# Editing a minibinder against a polyketide cyclase/dehydrase

Our target is a polyketide cyclase/dehydrase from Actinomycetes, possibly one domain of a larger protein. The site spans a helix, stretches of strand and the loops around them.

The target sequence: MTDTAHVVRSVTVEIDAPAAVVWDVLVDFAAYPQWNPFTVVAASTLEIGSPIDLTLPAYDGSGGLFDTREFIRIVDPPRHLRYDNDGQIPGVLGSRDQWVTDLGPGRSSYVTTDTISGELADTAMELTGEWMQSGFDAVAHALKARAERVWAGRSGA

Our starting point, an 88-residue minibinder: RFKEFDYLRKEIIEELREQFPGFSNDPKFKKFIRLLEEEVEEFKESIEKKDDDDDDDDDDDDDDYYKFLRILDMFMGLAKFLFELIRR

The predicted pose of the binder on its target:
Amino acid sequence: MTDTAHVVRSVTVEIDAPAAVVWDVLVDFAAYPQWNPFTVVAASTLEIGSPIDLTLPAYDGSGGLFDTREFIRIVDPPRHLRYDNDGQIPGVLGSRDQWVTDLGPGRSSYVTTDTISGELADTAMELTGEWMQSGFDAVAHALKARAERVWAGRSGA
Amino acid sequence: RFKEFDYLRKEIIEELREQFPGFSNDPKFKKFIRLLEEEVEEFKESIEKKDDDDDDDDDDDDDDYYKFLRILDMFMGLAKFLFELIRR
Repeated sequence: MTDTAHVVRSVTVEIDAPAAVVWDVLVDFAAYPQWNPFTVVAASTLEIGSPIDLTLPAYDGSGGLFDTREFIRIVDPPRHLRYDNDGQIPGVLGSRDQWVTDLGPGRSSYVTTDTISGELADTAMELTGEWMQSGFDAVAHALKARAERVWAGRSGA
Repeated sequence: RFKEFDYLRKEIIEELREQFPGFSNDPKFKKFIRLLEEEVEEFKESIEKKDDDDDDDDDDDDDDYYKFLRILDMFMGLAKFLFELIRR
């Protein structure tokens, strides 16, 4: 049994909107069904240690959905959101990080990662790694599009 | 010694097929079963390397048995996460 950590990292996107706008979109969980192609439903109060409840597409690409619960660990506006599934799946810990970086007036970047560890991390990566990679890339592109639309509307588009 | 582990591996695989009968031909389920078999073999190899060390005794054998059961329980939990909660 190996205990090797793996990291799935999205593309990094540059966003024509301030980091605060990107963050507002990221934490407006009620709006996720409107734009997020991977986290189709999310619900959380953002309190440290409290749940975040997620609805995700099925691993098998069937078009099915499943629900899962993770827990909020870091909320550092507008820069960093972390949640993980500690205690939910024996032998697998997945820690999700979402990063927003200020690049100056009206500009920011975004990247998201999941760090997979535990006794079954290799197995989990073999089965779900491509699913996570595709999903995280899709989120990065969709967040960019949504935040840019929101910002354009605010600035008098 | 490994006869009991081989028996338990066969039993858990049978249980997985019974719990997830719609997935018997699913490529991800087949890969899951193969990965389970690989982890079982890796565990058996790790025991062989430990058994070559001095000071090995019967308490280590019992500890290895419970570690093996833990591995199988983790695979069952992972299978339920991957295959049971999918809404169709």

Keep in mind that every structure and every outcome here is computed, not measured.

At the start, the binder's second helix lies against target Thr123, Glu126 and Leu127. Its third helix runs past target Leu120, Ile89 and Phe66, and its tail reaches Asp60 and Asp67. We compare each variant with the working design, the best one so far.

## L85N

We begin in the binder's tail, where Leu85 only grazes target Leu65, Phe66 and Asp67. With asparagine there, the variant ranks higher and becomes the working design.

Asn85 rests against Phe66 and forms a backbone-to-backbone hydrogen bond with Asp67, while binder Arg88 picks up target Ser62. A small polar residue probably helps the tail settle along the target's strand.

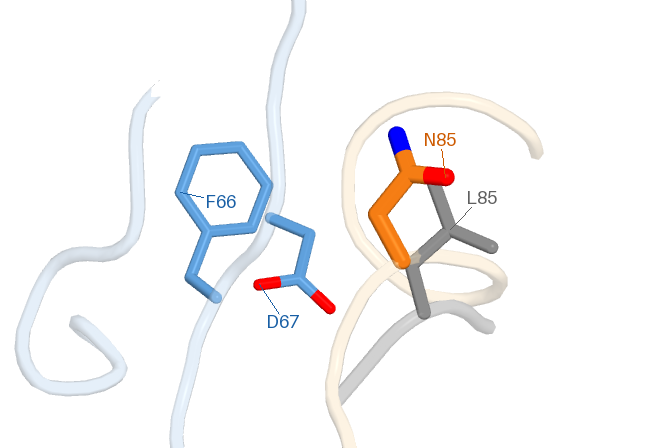
L85N beside target Phe66 and Asp67, with the old side chain in gray, the new one in orange and target residues in blue. These views use one predicted model apiece and draw its polar contacts as dashes; the discussion ignores those that don't recur across predictions.

## R70K/M74E/L82Y

These edits all fall in the third helix. Arg70 forms a salt bridge with target Glu119, Met74 lies against Met1, Pro90, Gly91, Glu119 and Leu120, and Leu82 meets Tyr59. The variant ranks far lower.

The binder shifts position. Lys70 and Glu74 find no lasting partner, and Tyr82 sits against target Leu127. A glutamate facing Glu119 could be repelled, but we cannot separate the three edits.

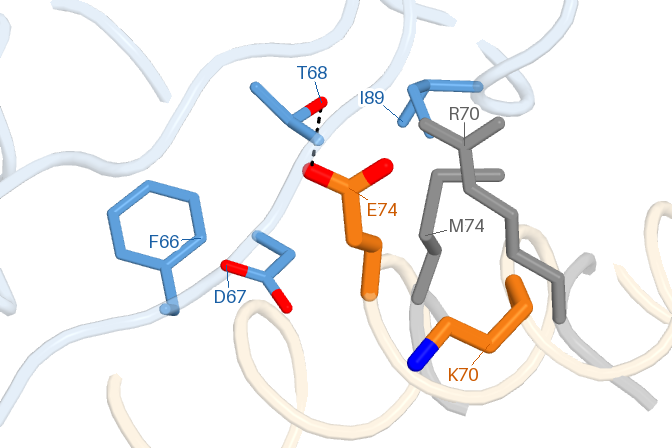
M74E and R70K, with the old binder overlaid on the new pose and target Phe66, Asp67, Thr68 and Ile89 drawn.

## L78F/L82F/N85Q

Binder Leu78 touches target Leu120 and Thr123, Leu82 touches Tyr59, and Asn85 holds Phe66 and Asp67. This combination ranks lower.

Both phenylalanines reach further, Phe78 adding target Ile89, Val92, Ala124 and Leu127, and Phe82 adding Leu127 and Thr128. But Gln85 merely brushes the strand, without the backbone bond. Either that loss or crowding by the rings may outweigh the added contact.

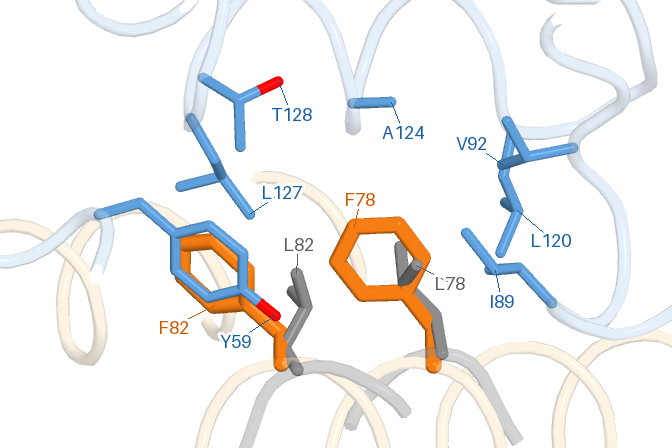
L78F and L82F among target Tyr59, Ile89, Val92, Leu120, Ala124, Leu127 and Thr128.

## M74Y/F75M/R87Y

Met74 covers the target patch around Pro90 and Leu120, and Phe75 leans on Leu120 and Thr123. In the tail, Arg87 pairs backbones with target Leu65 and forms a salt bridge with Asp67. Replacing all three gives a variant that ranks far lower.

No reliable bound arrangement emerges, so we have no new contacts to read. Disturbing helix and tail together may be too much.

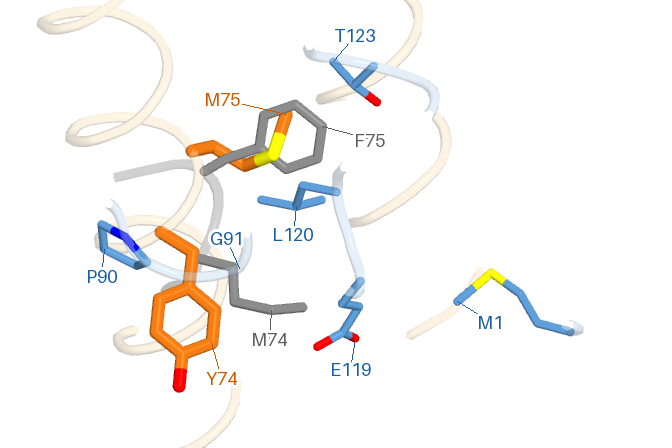
M74Y and M74's neighboring edit F75M, shown with target Met1, Pro90, Gly91, Glu119, Leu120 and Thr123.

## I86F

Ile86, in the binder's tail, nestles against target Ala58, Tyr59 and Asp60. With phenylalanine in its place, the design ranks lower.

The ring keeps only Asp60. Despite small gains elsewhere, neighboring binder Arg87 loses both Leu65 and its salt bridge to Asp67. The ring seems to pull the tail off the strand.

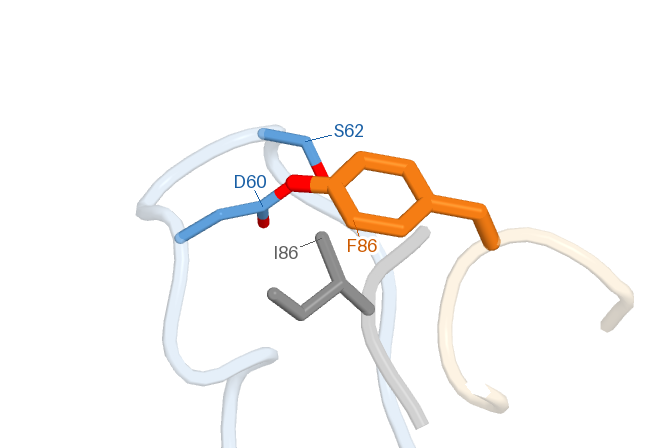
I86F near target Asp60 and Ser62, with the old binder overlaid on the new pose.

## I86M

Now the same isoleucine, against the same target loop, becomes methionine. Lower is where this variant ranks too.

Met86 keeps all of isoleucine's partners, yet Arg87 again lets go of the strand. So hydrophobicity alone seems insufficient, and the shape at position 86 probably governs how its neighbor sits.

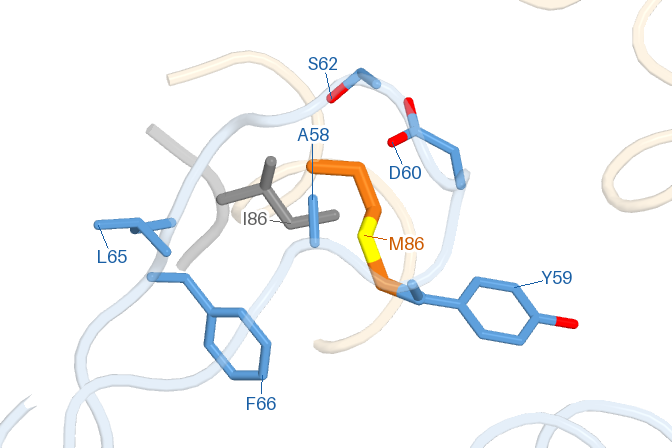
I86M with target Ala58, Tyr59, Asp60, Ser62, Leu65 and Phe66.

## F81Y

Phe81, in the third helix, sits against target Phe66 and Ile89. Adding a hydroxyl yields a variant that ranks higher, and we carry it forward.

Tyr81 keeps both partners and also reaches target Thr68. Plausibly the ring preserves the hydrophobic fit while its polar tip suits the threonine.

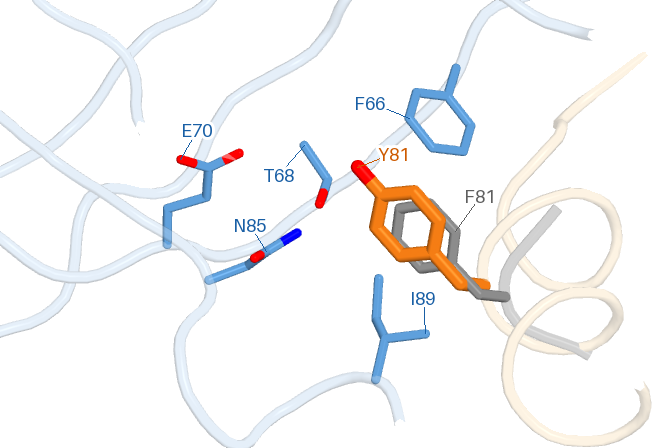
F81Y with target residues including Phe66, Thr68 and Ile89.

## F75V

Binder Phe75 rests on target Leu120. Shrink it to valine, and the design ranks far lower.

Val75 hardly reaches Leu120, and the binder moves, losing hydrogen bonds to the target backbone at Leu127 and Met1. This lone edit suggests that the ring helps seat the whole binder.

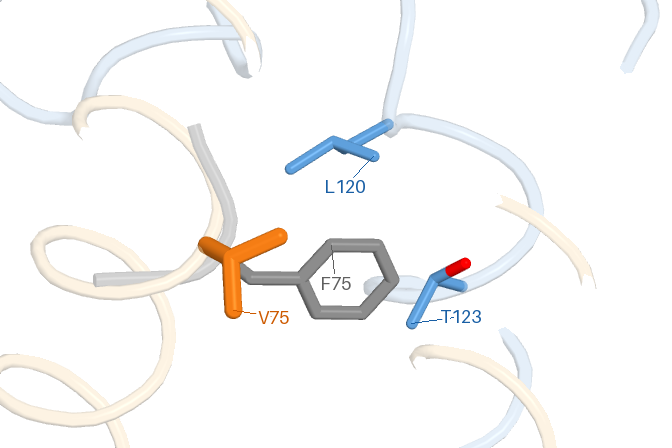
F75V beside target Leu120 and Thr123.

## L35W

Leu35, in the second helix, fits against target Thr123, Glu126 and Leu127. The tryptophan variant ranks far lower.

It has no dependable placement on the target. The likely reason is that two closely packed helices leave no room for so large a ring.

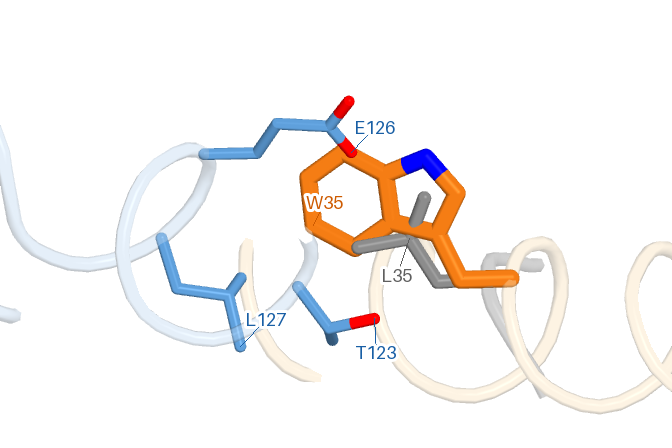
L35W against target Thr123, Glu126 and Leu127.

## E39N

One turn along, binder Glu39 touches target Met1 and hydrogen-bonds to its backbone. Asparagine ranks about the same, so we keep the working design.

Asn39 only skims Met1 and Thr123. A bond to a chain end, which is often mobile, apparently contributes little.

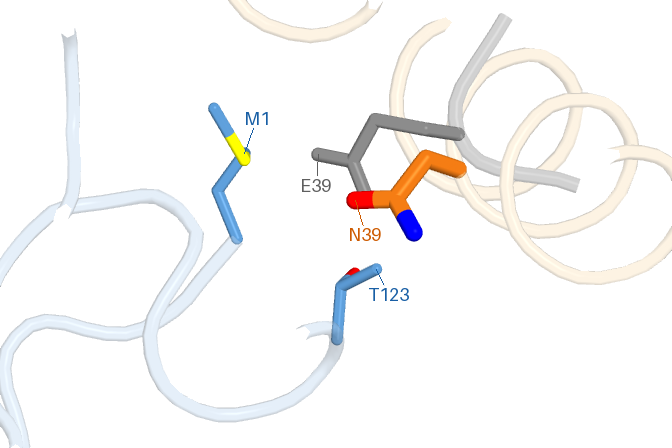
E39N near target Met1 and Thr123.

## E42R/L82S/F83L

Binder Glu42 also hydrogen-bonds to the backbone of target Met1. Leu82 lies on Tyr59 and bonds to it through its own backbone, while Phe83 just grazes that tyrosine. Together, the edits rank far lower.

The prediction settles on no convincing complex. Serine may strip hydrophobic cover from Tyr59, though the other edits could share the blame.

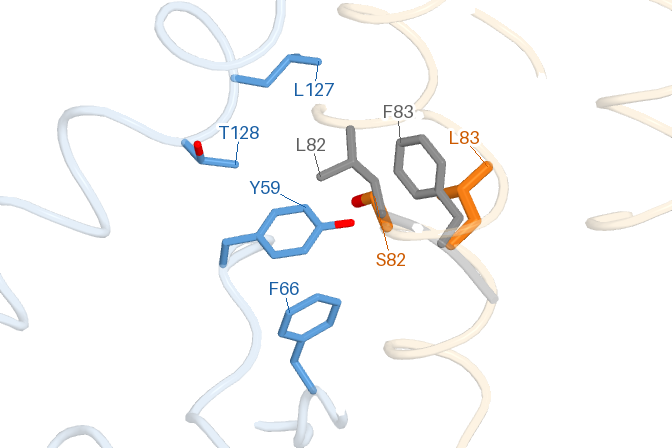
L82S and F83L overlaid on the earlier design's pose, with target Tyr59, Phe66, Leu127 and Thr128.

## K28F/E39Y/I86L

Binder Lys28 lies along target Tyr59 and Asp60 and hydrogen-bonds to the backbone of Leu127. Glu39 holds Met1, and Ile86 currently touches Tyr59 and Asp60. This variant ranks higher, and all three edits enter the working design.

Phe28 packs against Tyr59, Asp60 and Leu127, Tyr39 turns to Leu120, and Leu86 adds Ala58 and Phe66. Unlike the earlier replacements at 86, leucine leaves Arg87 on the strand. A few contacts elsewhere lapse, but better hydrophobic coverage probably compensates. We cannot credit any one edit.

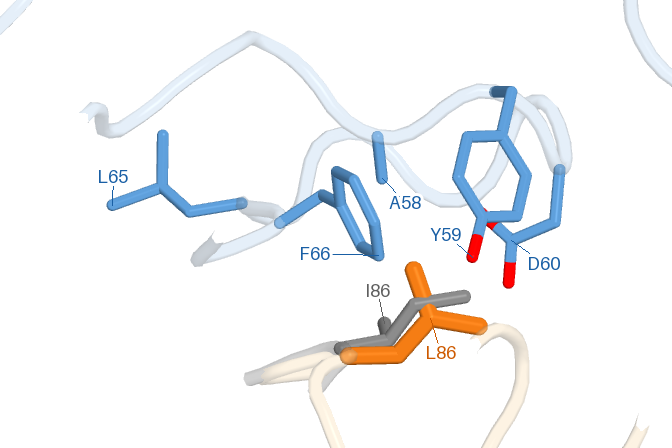
I86L among target Ala58, Tyr59, Asp60, Leu65 and Phe66.

## E42Q

Binder Glu42 now has no consistent partner on the target. Removing its charge leaves the ranking essentially unchanged, and we keep glutamate.

Gln42 finds no partner either, as we might expect outside the interface.

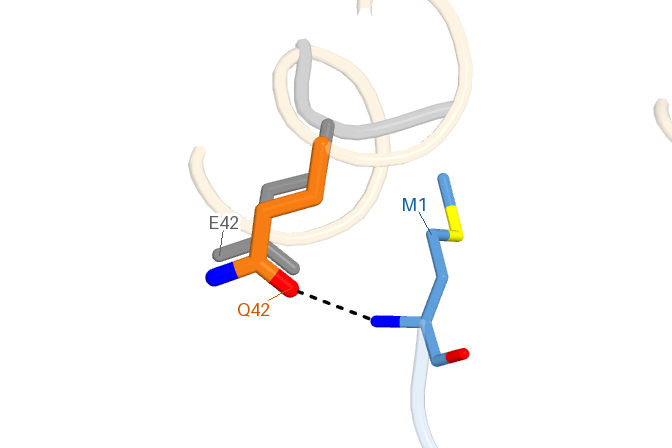
E42Q with target Met1.

## Y81F

Here we undo an earlier edit. Binder Tyr81 touches target Phe66, Thr68 and Ile89, and by now hydrogen-bonds to Thr68. The reversal ranks about level, and tyrosine stays.

Phe81 gives up Thr68 but keeps the other two. The hydroxyl's benefit seems to depend on the rest of the design, and the contacts don't tell us why.

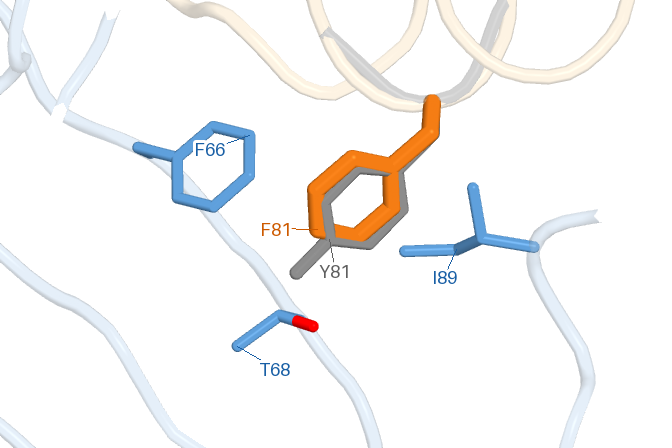
Y81F beside target Phe66, Thr68 and Ile89.

## M74K

Binder Met74 packs against target Pro90, Gly91, Glu119 and Leu120. With lysine alone swapped in, the variant ranks lower.

Lys74 gains a salt bridge to Glu119 and keeps the other partners. Further along, though, binder Tyr81 loses Phe66 and Thr68, and Asn85 loses its backbone bond. A charge on this largely nonpolar patch may unsettle the helix's fit.

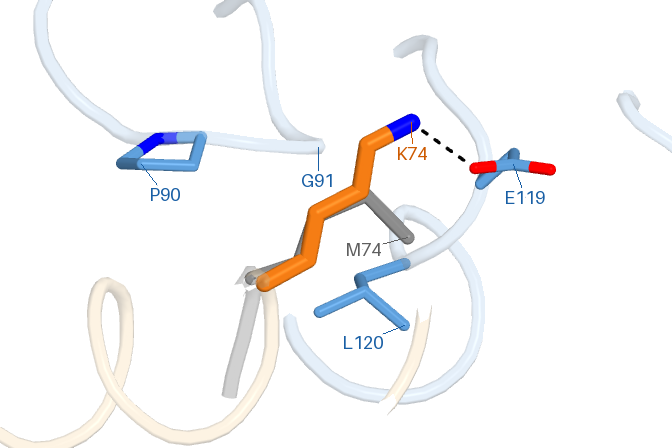
M74K with target Pro90, Gly91, Glu119 and Leu120.

## G22E

Gly22 sits in a binder loop with no regular contact with the target. Glutamate makes no real difference to the ranking and is not kept.

It also stays clear of the target, which probably explains the result.

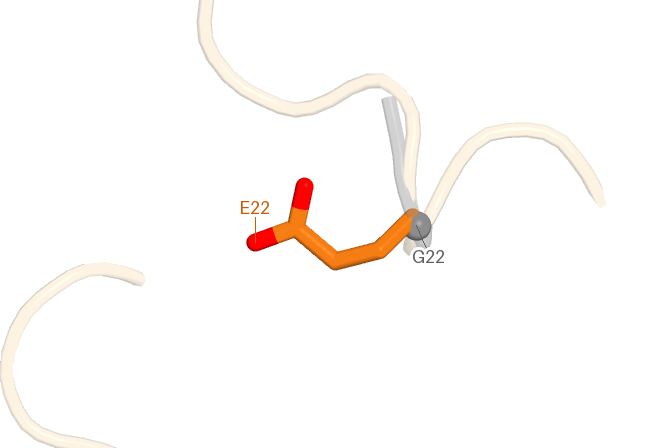
G22E, with no target residue close enough to draw.

## The resulting design

The best design overall carries K28F/E39Y/F81Y/N85 in place of the starting residues at those positions, the last from L85N, together with I86L. It ranks far higher than the start, and its interface is predicted with confidence.

Its sequence: RFKEFDYLRKEIIEELREQFPGFSNDPFFKKFIRLLEEYVEEFKESIEKKDDDDDDDDDDDDDDYYKFLRILDMFMGLAKYLFENLRR

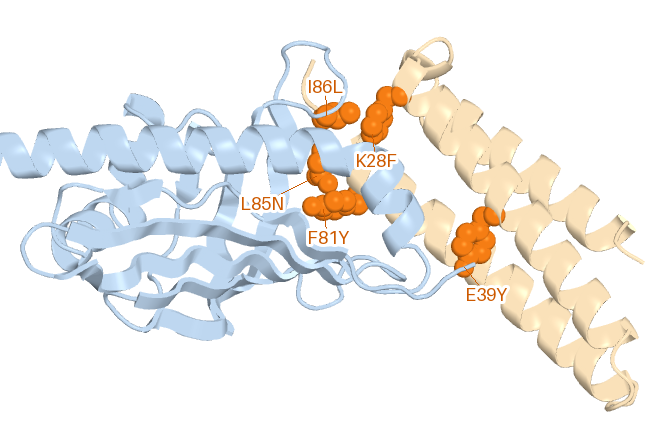
The final complex, with the target in pale blue, the binder in pale orange and the changed side chains as orange spheres.

## What this target wants

The predictions favor a hydrophobic face of well-matched sizes. That means leucine at binder position 35 against target Thr123 and Leu127, phenylalanine at 75 against Leu120, and methionine at 74 over Pro90 and Gly91. Position 81 takes either phenylalanine or tyrosine against target Phe66 and Ile89. Leucines at 78 and 82 are worth keeping, although they were changed only in combinations.

They also favor a tail laid along the target's strand, with binder Asn85 and Arg87 making backbone bonds and Arg87 pairing with target Asp67. Leucine at 86 and aromatic rings at 28 and 39 are favored as a set.

What they disfavor is tryptophan at 35, valine at 75, a charge at 74, and phenylalanine or methionine at 86, while positions 22 and 42 look tolerant. Judge a new contact by what it costs elsewhere, because here extra packing and an extra salt bridge each came with a lower ranking when the tail lost hold of the strand.